# Tuning an antibody Fv against IscA

An arginine stands out from a helix of IscA, the iron-binding Fe-S cluster assembly protein of Nonomuraea. It shares its binding site with small nonpolar side chains, a proline-rich loop and several aspartates. Here we rank a series of antibody Fv variants against that surface. Every structure, and every gain, loss or tie, is a computational estimate rather than a measurement.

Target: MLTLTADAVAAIRDLTTQPETPPDTGLRIAASSTNGSGSSLELSVSGGPHPDDLILEPEGVRVYLEPAAASFLNDKTLDAEIEDDRPSFRIIPQT

Starting design: VH: QVQLQESGPGLVKPSETLSLTCTVSGFSVSKFDLHWVRQAPGKGLEWLGVIDYKGNTYYNTPFTSRLTISVDTSKNQFSLKLSSVTAADTAVYYCARTPLKSLDHWGQGTLVTVSS VL: EIVLTQSPDFQSVTPKEKVTITCRASQSIRFGLHWYQQKPDQSPKLLIKHASVLESGIPSRFSGSGSGTDFTLTINSLEAEDAATYYCQQSYGNLYTFGQGTKLEIK

Modelled complex:
Amino acid sequence: MLTLTADAVAAIRDLTTQPETPPDTGLRIAASSTNGSGSSLELSVSGGPHPDDLILEPEGVRVYLEPAAASFLNDKTLDAEIEDDRPSFRIIPQT
Amino acid sequence: QVQLQESGPGLVKPSETLSLTCTVSGFSVSKFDLHWVRQAPGKGLEWLGVIDYKGNTYYNTPFTSRLTISVDTSKNQFSLKLSSVTAADTAVYYCARTPLKSLDHWGQGTLVTVSS
Amino acid sequence: EIVLTQSPDFQSVTPKEKVTITCRASQSIRFGLHWYQQKPDQSPKLLIKHASVLESGIPSRFSGSGSGTDFTLTINSLEAEDAATYYCQQSYGNLYTFGQGTKLEIK
């Protein structure tokens, strides 16, 4: 199961805790079909899950995983750092 | 290391303009939201306003007609101007920054006294 | 305007006791609440961000909880160095506000 660091929780809360965002807004992670090996991930802010998304609620934040991404992320941790007053997410192995 | 330092006159006469500069190091003023907060002697914190990394300004309601926050990227500084000051504007003035809406680094503060 | 009301205004506390400070928002701010410590003659220091996320370098005896309108800062085993004034701050809208502060003194 995907886990989140404290910095990732803070970053998602920042992105989704605003007056103009829908209440089910969360971070969505999907497999990118762009060039390369097809193993790239795309992270976006989503107002709700797409059909068949896995829904996680770590620390009260919403994370939506496309099924292909969920399979890859099962042994991973989502981390975040801040650059230019914006969160930059990264995927790291679980310890 | 991230540092912020306020500078400016410690004494301002009533009806004049209070002007302060915040000099920063360890980050670029063009990449963070930049805030001013003040604290009257013995009182709580009062948020004055922000200039965001895109250059938009948001001022606390009582100050919208008197407050200007601006940035000078070439000097890595941002500034505060508060016009038409009264004794009620006597306070310690802090500059601060936010990554992700929390004020993680603050200057040491500078006392500004408004007195005739 | 989003008003933050802290409770209590003042508390005299014995070392090693558990201390609870509350912050109530006048409307839902979801997780947009942060806590600061200010010692005499010092700048405020960020303790807790986004309701419950501990800032790096802050001792684990500090914790935050809550969402929506009711928030709590907890110090699980008070140390003498924790004598300070504590502020909550909201960032839900474009205009930030602070609570009025809670002063902790050591008996």

HC and LC mark the binder's heavy and light chains, and residues without a prefix belong to the target. Numbering is sequential along each chain, not by an antibody scheme. Each round is compared with the running best, initially the starting design.

## Round 1: HC L100→W / LC V53→I

Would this variant be preferred over the running best for engaging the target?

Result: No, the starting design is predicted to bind far better. HC L100 in CDR-H3 nestles among A11, D14, I82 and P87, while LC V53 in CDR-L2 rests on A6 and A10. The variant cannot be placed reliably on the target. Tryptophan may be too bulky here, but neither mutation is tested alone.

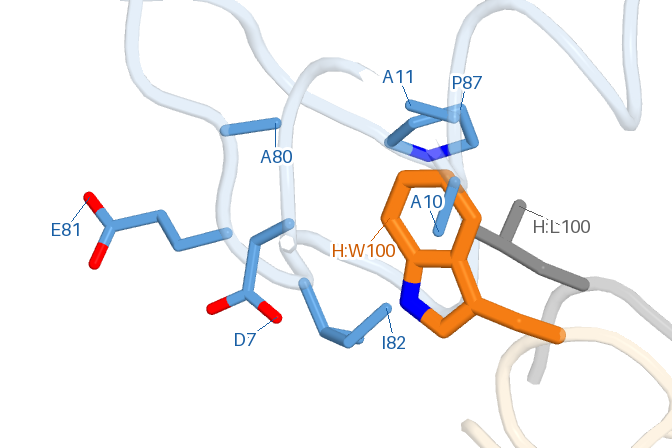
HC L100→W, with the old side chain gray, the new one orange and target residues, including A11, I82 and P87, blue. Here and below, any dashes link polar atoms that lie close in one sampled model; the description keeps to bonds found in a majority of the models.

## Round 2: HC D33→E

Does HC D33→E strengthen the binder's hold on the target?

Result: No, predicted binding stays roughly where it was. HC D33 in CDR-H1 sits near D85, another negative charge. Glutamate only grazes D85 and keeps the charge, which may explain the tie. The aspartate stays.

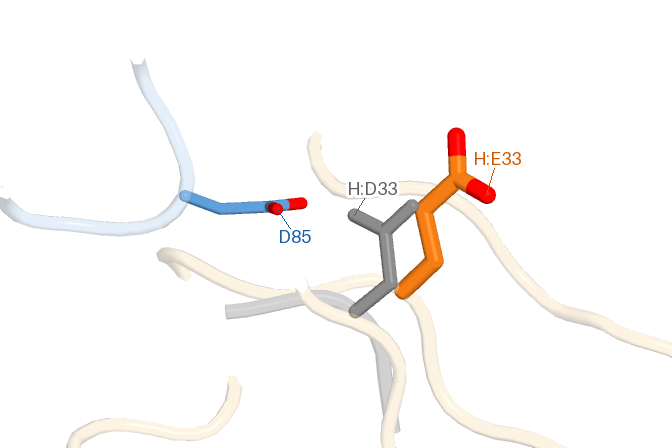
HC D33→E beside target D85.

## Round 3: HC F32→Y / HC K101→R

What is the effect of these mutations on binding?

Result: Positive, by prediction, and both carry forward. In CDR-H1, HC Y32 brushes D85 just as the phenylalanine does. In CDR-H3, HC R101 lies against D14, where the lysine forms a salt bridge. Arginine's broad, flat tip may suit the helix surface, though the gain cannot be assigned to either mutation.

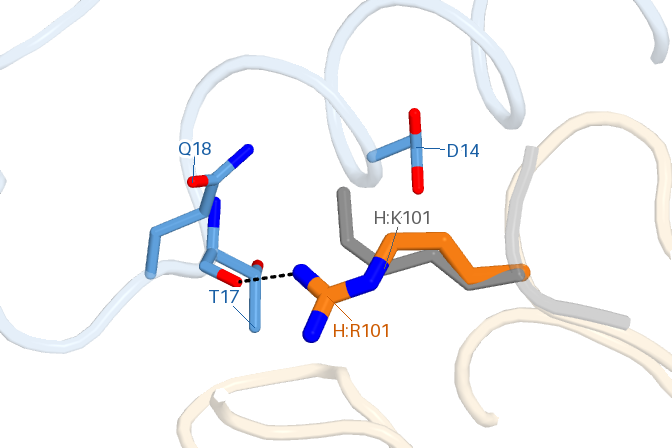
HC K101→R with target D14, T17 and Q18.

## Round 4: LC G93→V

Is LC G93→V affinity-enhancing, affinity-reducing or neutral?

Result: Strongly affinity-reducing in the model, so glycine stays. LC G93 in CDR-L3 only skims P19, yet the valine variant has no dependable binding arrangement. So slight a contact does not explain the loss. Perhaps the loop needs glycine's small size or backbone freedom.

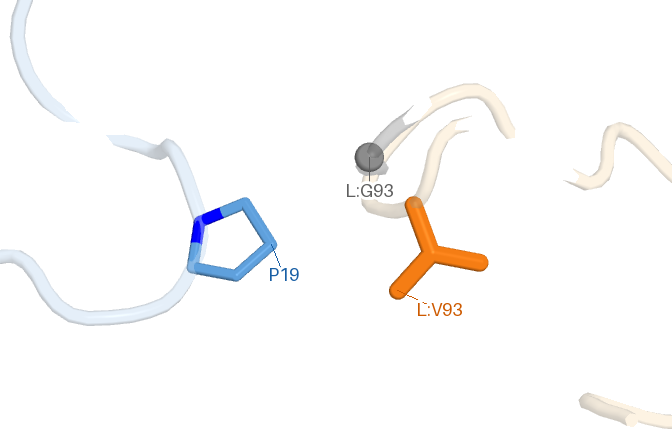
LC G93→V beside target P19.

## Round 5: LC R30→Y

Would LC R30→Y be preferred over the running best?

Result: No, the running best is expected to bind better and stands. LC R30 in CDR-L1 leans on T17 and hydrogen-bonds to the T16 backbone. Tyrosine keeps the T17 contact but loses the bond, and HC R101 loses its packing against D14. Arginine's long, flexible side chain probably reaches that backbone more easily.

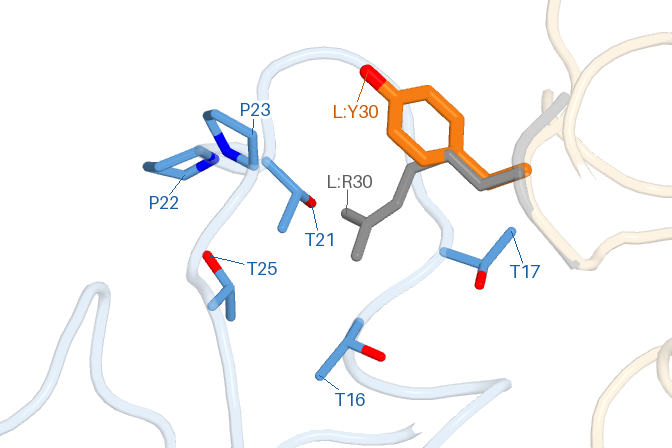
LC R30→Y with target residues including T16, T17 and T21.

## Round 6: LC F31→M

Does LC F31→M tighten the binder's grip?

Result: No, computed binding gets much weaker. LC F31 in CDR-L1 lies against R13, the helix arginine, and G60. With methionine, no trustworthy complex emerges. A flexible hydrophobic chain seems a poor substitute for a flat ring, and phenylalanine stays.

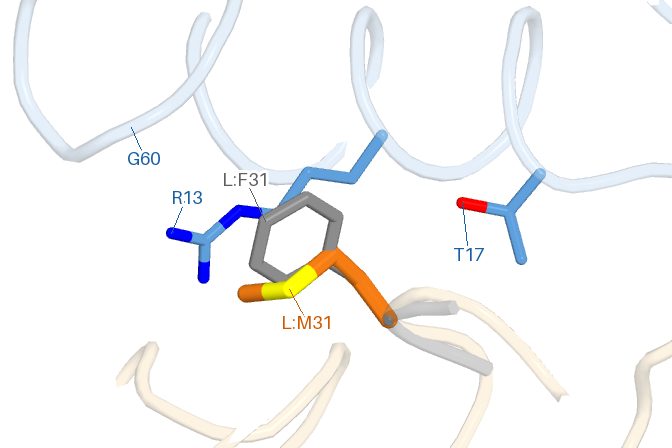
LC F31→M, overlaid on the earlier design's pose, with target R13, T17 and G60.

## Round 7: HC K31→N / HC L100→T

What effect does this pair have on binding?

Result: Negative, by a large predicted margin, and neither is kept. HC K31 in CDR-H1 forms a salt bridge with D84, and HC L100 contacts A11, D14, I82 and P87. The variant's placement is uncertain. Asparagine removes a charge and threonine shrinks a hydrophobic contact, so either or both could be responsible.

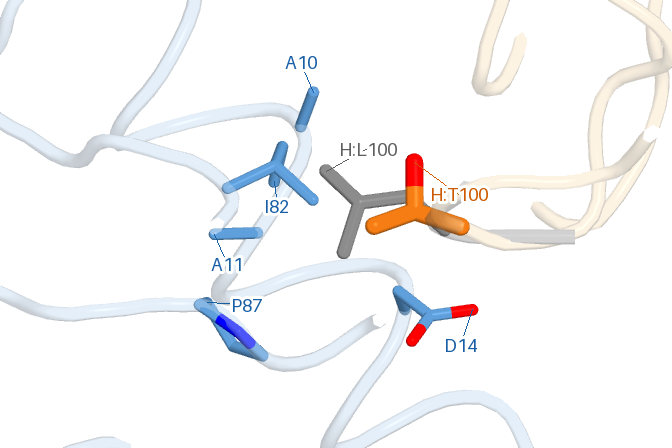
HC L100→T, overlaid on the earlier design's pose, with target A10, A11, D14, I82 and P87.

## Round 8: LC F31→Q

Does LC F31→Q count as affinity-enhancing, affinity-reducing or neutral?

Result: Sharply affinity-reducing, as computed, and it is dropped. No convincing bound structure shows what replaces the ring's contacts with R13 and G60. Glutamine can hydrogen-bond, but apparently that does not make up for the lost aromatic surface.

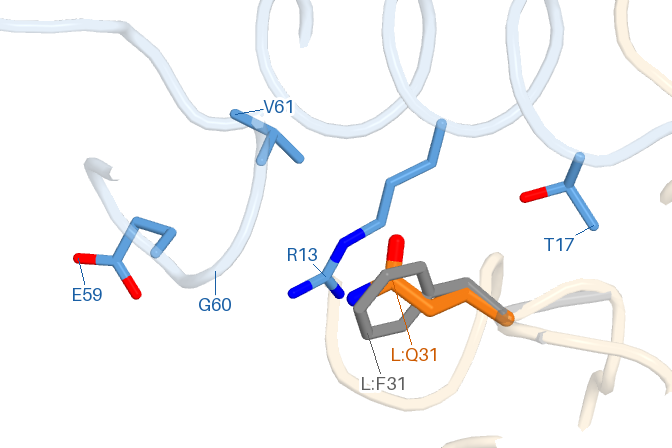
LC F31→Q, overlaid on the earlier design's pose, with target residues including R13, E59 and G60.

## Round 9: LC F31→K

Would LC F31→K engage the target better than the running best?

Result: No, the running best is predicted to bind far better and remains. The lysine variant has no reliable docking position. A ring can stack against R13, whereas lysine would bring a like charge toward it. Since uncharged replacements also fare badly, losing the ring is the likelier common cause.

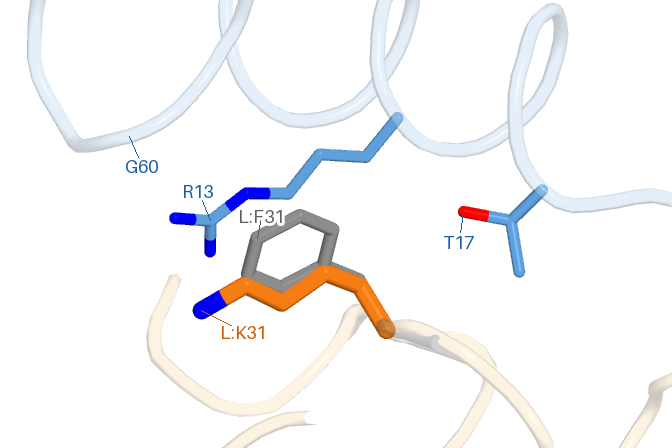
LC F31→K, overlaid on the earlier design's pose, with target R13, T17 and G60.

## Round 10: LC F31→D / LC Y92→V

Do these mutations strengthen the hold on the target?

Result: No, modelled binding weakens greatly, and both are discarded. They remove the ring against R13 and G60, along with the CDR-L3 ring covering T17, Q18 and P19. Aspartate could in principle pair with R13, but no credible complex appears. Earlier rounds suggest that losing LC F31 could suffice, so the cost of LC Y92→V is unknown.

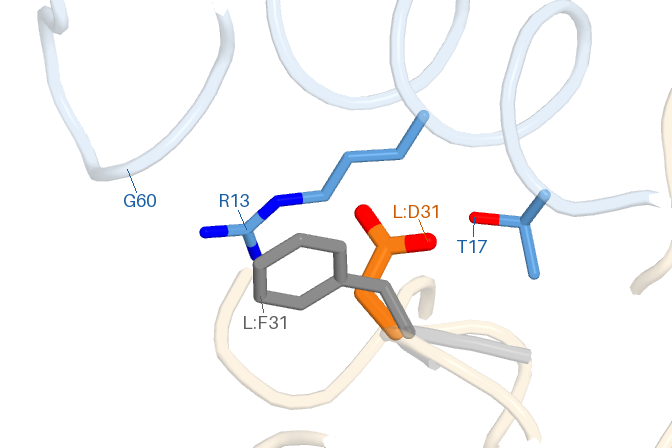
LC F31→D, overlaid on the earlier design's pose, with target R13, T17 and G60.

## Round 11: LC G32→A

What is the effect of LC G32→A on binding?

Result: Positive in the prediction, and it joins the running best. Both residues at this CDR-L1 position make only glancing contact with T17. Elsewhere, HC R101 trades packing against D14 for a hydrogen bond to its backbone, and HC L100 loses contact with P87. These shifts do not clearly explain the gain; alanine may steady the loop.

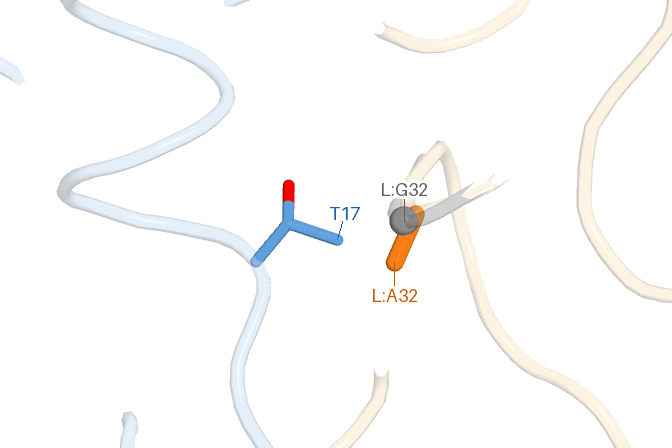
LC G32→A beside target T17.

## Round 12: HC Y53→K

How would you classify HC Y53→K: affinity-enhancing, affinity-reducing or neutral?

Result: Affinity-enhancing, as modelled, and it carries forward. The CDR-H2 tyrosine has no consistent target contact, while lysine lies against D85 and forms a salt bridge with it. This charge pairing plausibly outweighs the contact that HC L100 loses with A11.

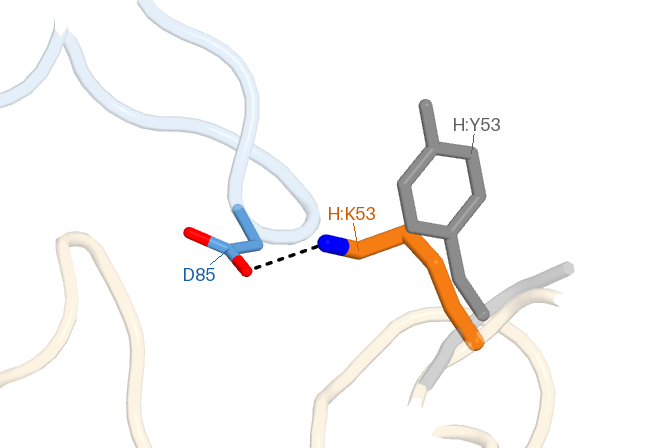
HC Y53→K beside target D85.

## Round 13: HC K31→H

Would HC K31→H be preferred over the running best?

Result: No; neither is predicted to bind better, so lysine stays. At this stage HC K31 simply rests against D84. Histidine keeps that contact and adds a hydrogen bond, but HC K53 loses its packing against D85. The changes may offset each other.

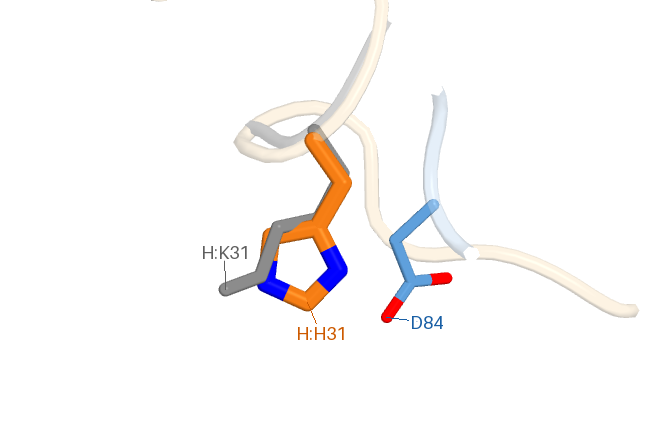
HC K31→H beside target D84.

## Round 14: HC P99→T

Does HC P99→T strengthen binding?

Result: Yes, it strengthens predicted binding and is kept. In CDR-H3, proline lightly touches D85, and threonine only brushes I82 and D85. Neighbouring HC L100 regains A11 while losing A10. Replacing the rigid proline may let the loop settle differently, but the direct contacts explain little.

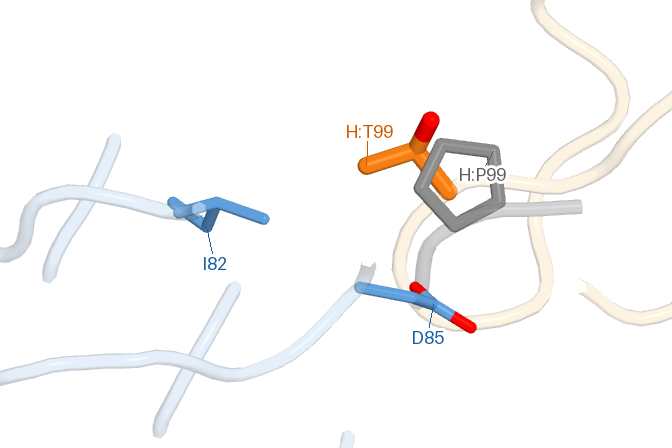
HC P99→T with target I82 and D85.

## Round 15: LC S52→D

What is the effect of LC S52→D on binding?

Result: Neutral, by computation, so serine stays. LC S52 in CDR-L2 hydrogen-bonds to R13, and aspartate forms a salt bridge instead. The cost of stripping water from a charged group may cancel the added attraction.

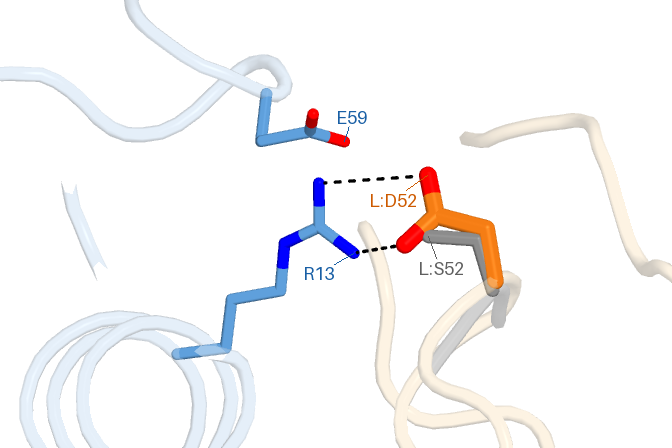
LC S52→D with target R13 and E59.

## The overall best

The round 14 design ranks highest, with predicted binding far better than the start and a confidently modelled interface. It carries HC F32→Y / HC Y53→K / HC P99→T / HC K101→R / LC G32→A.

Final design: VH: QVQLQESGPGLVKPSETLSLTCTVSGFSVSKYDLHWVRQAPGKGLEWLGVIDKKGNTYYNTPFTSRLTISVDTSKNQFSLKLSSVTAADTAVYYCARTTLRSLDHWGQGTLVTVSS VL: EIVLTQSPDFQSVTPKEKVTITCRASQSIRFALHWYQQKPDQSPKLLIKHASVLESGIPSRFSGSGSGTDFTLTINSLEAEDAATYYCQQSYGNLYTFGQGTKLEIK

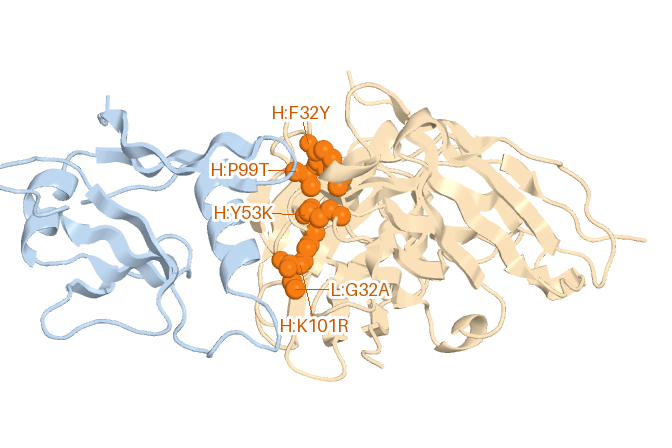
The final complex, with the target pale blue, the binder pale orange and side chains that differ from the start as orange spheres.

## What this target wants

Along the helix, the predictions most clearly favor an aromatic ring at LC F31, against R13 and G60. LC H50 and LC V53 add packing, and either serine or aspartate at LC 52 can partner R13. Toward the following loop, LC R30 bonds to the T16 backbone and LC Y92 covers T17 through P19.

On the heavy chain, they favor a medium-sized hydrophobic residue, HC L100, between A11 and I82, with positive charges facing the aspartates. In the final model HC K53 pairs with D85, HC R101 with D14 and HC K31 with D84, although histidine does about as well at HC 31. HC Y32 also bonds to the D84 backbone. LC A32 and HC T99 are favored despite scant contact, possibly through loop shape.

The predictions argue against flexible or charged replacements for LC F31, tyrosine at LC 30 and valine at LC 93. Tryptophan or threonine at HC 100 and valine at LC 92 also call for caution, though that evidence comes only from paired mutations.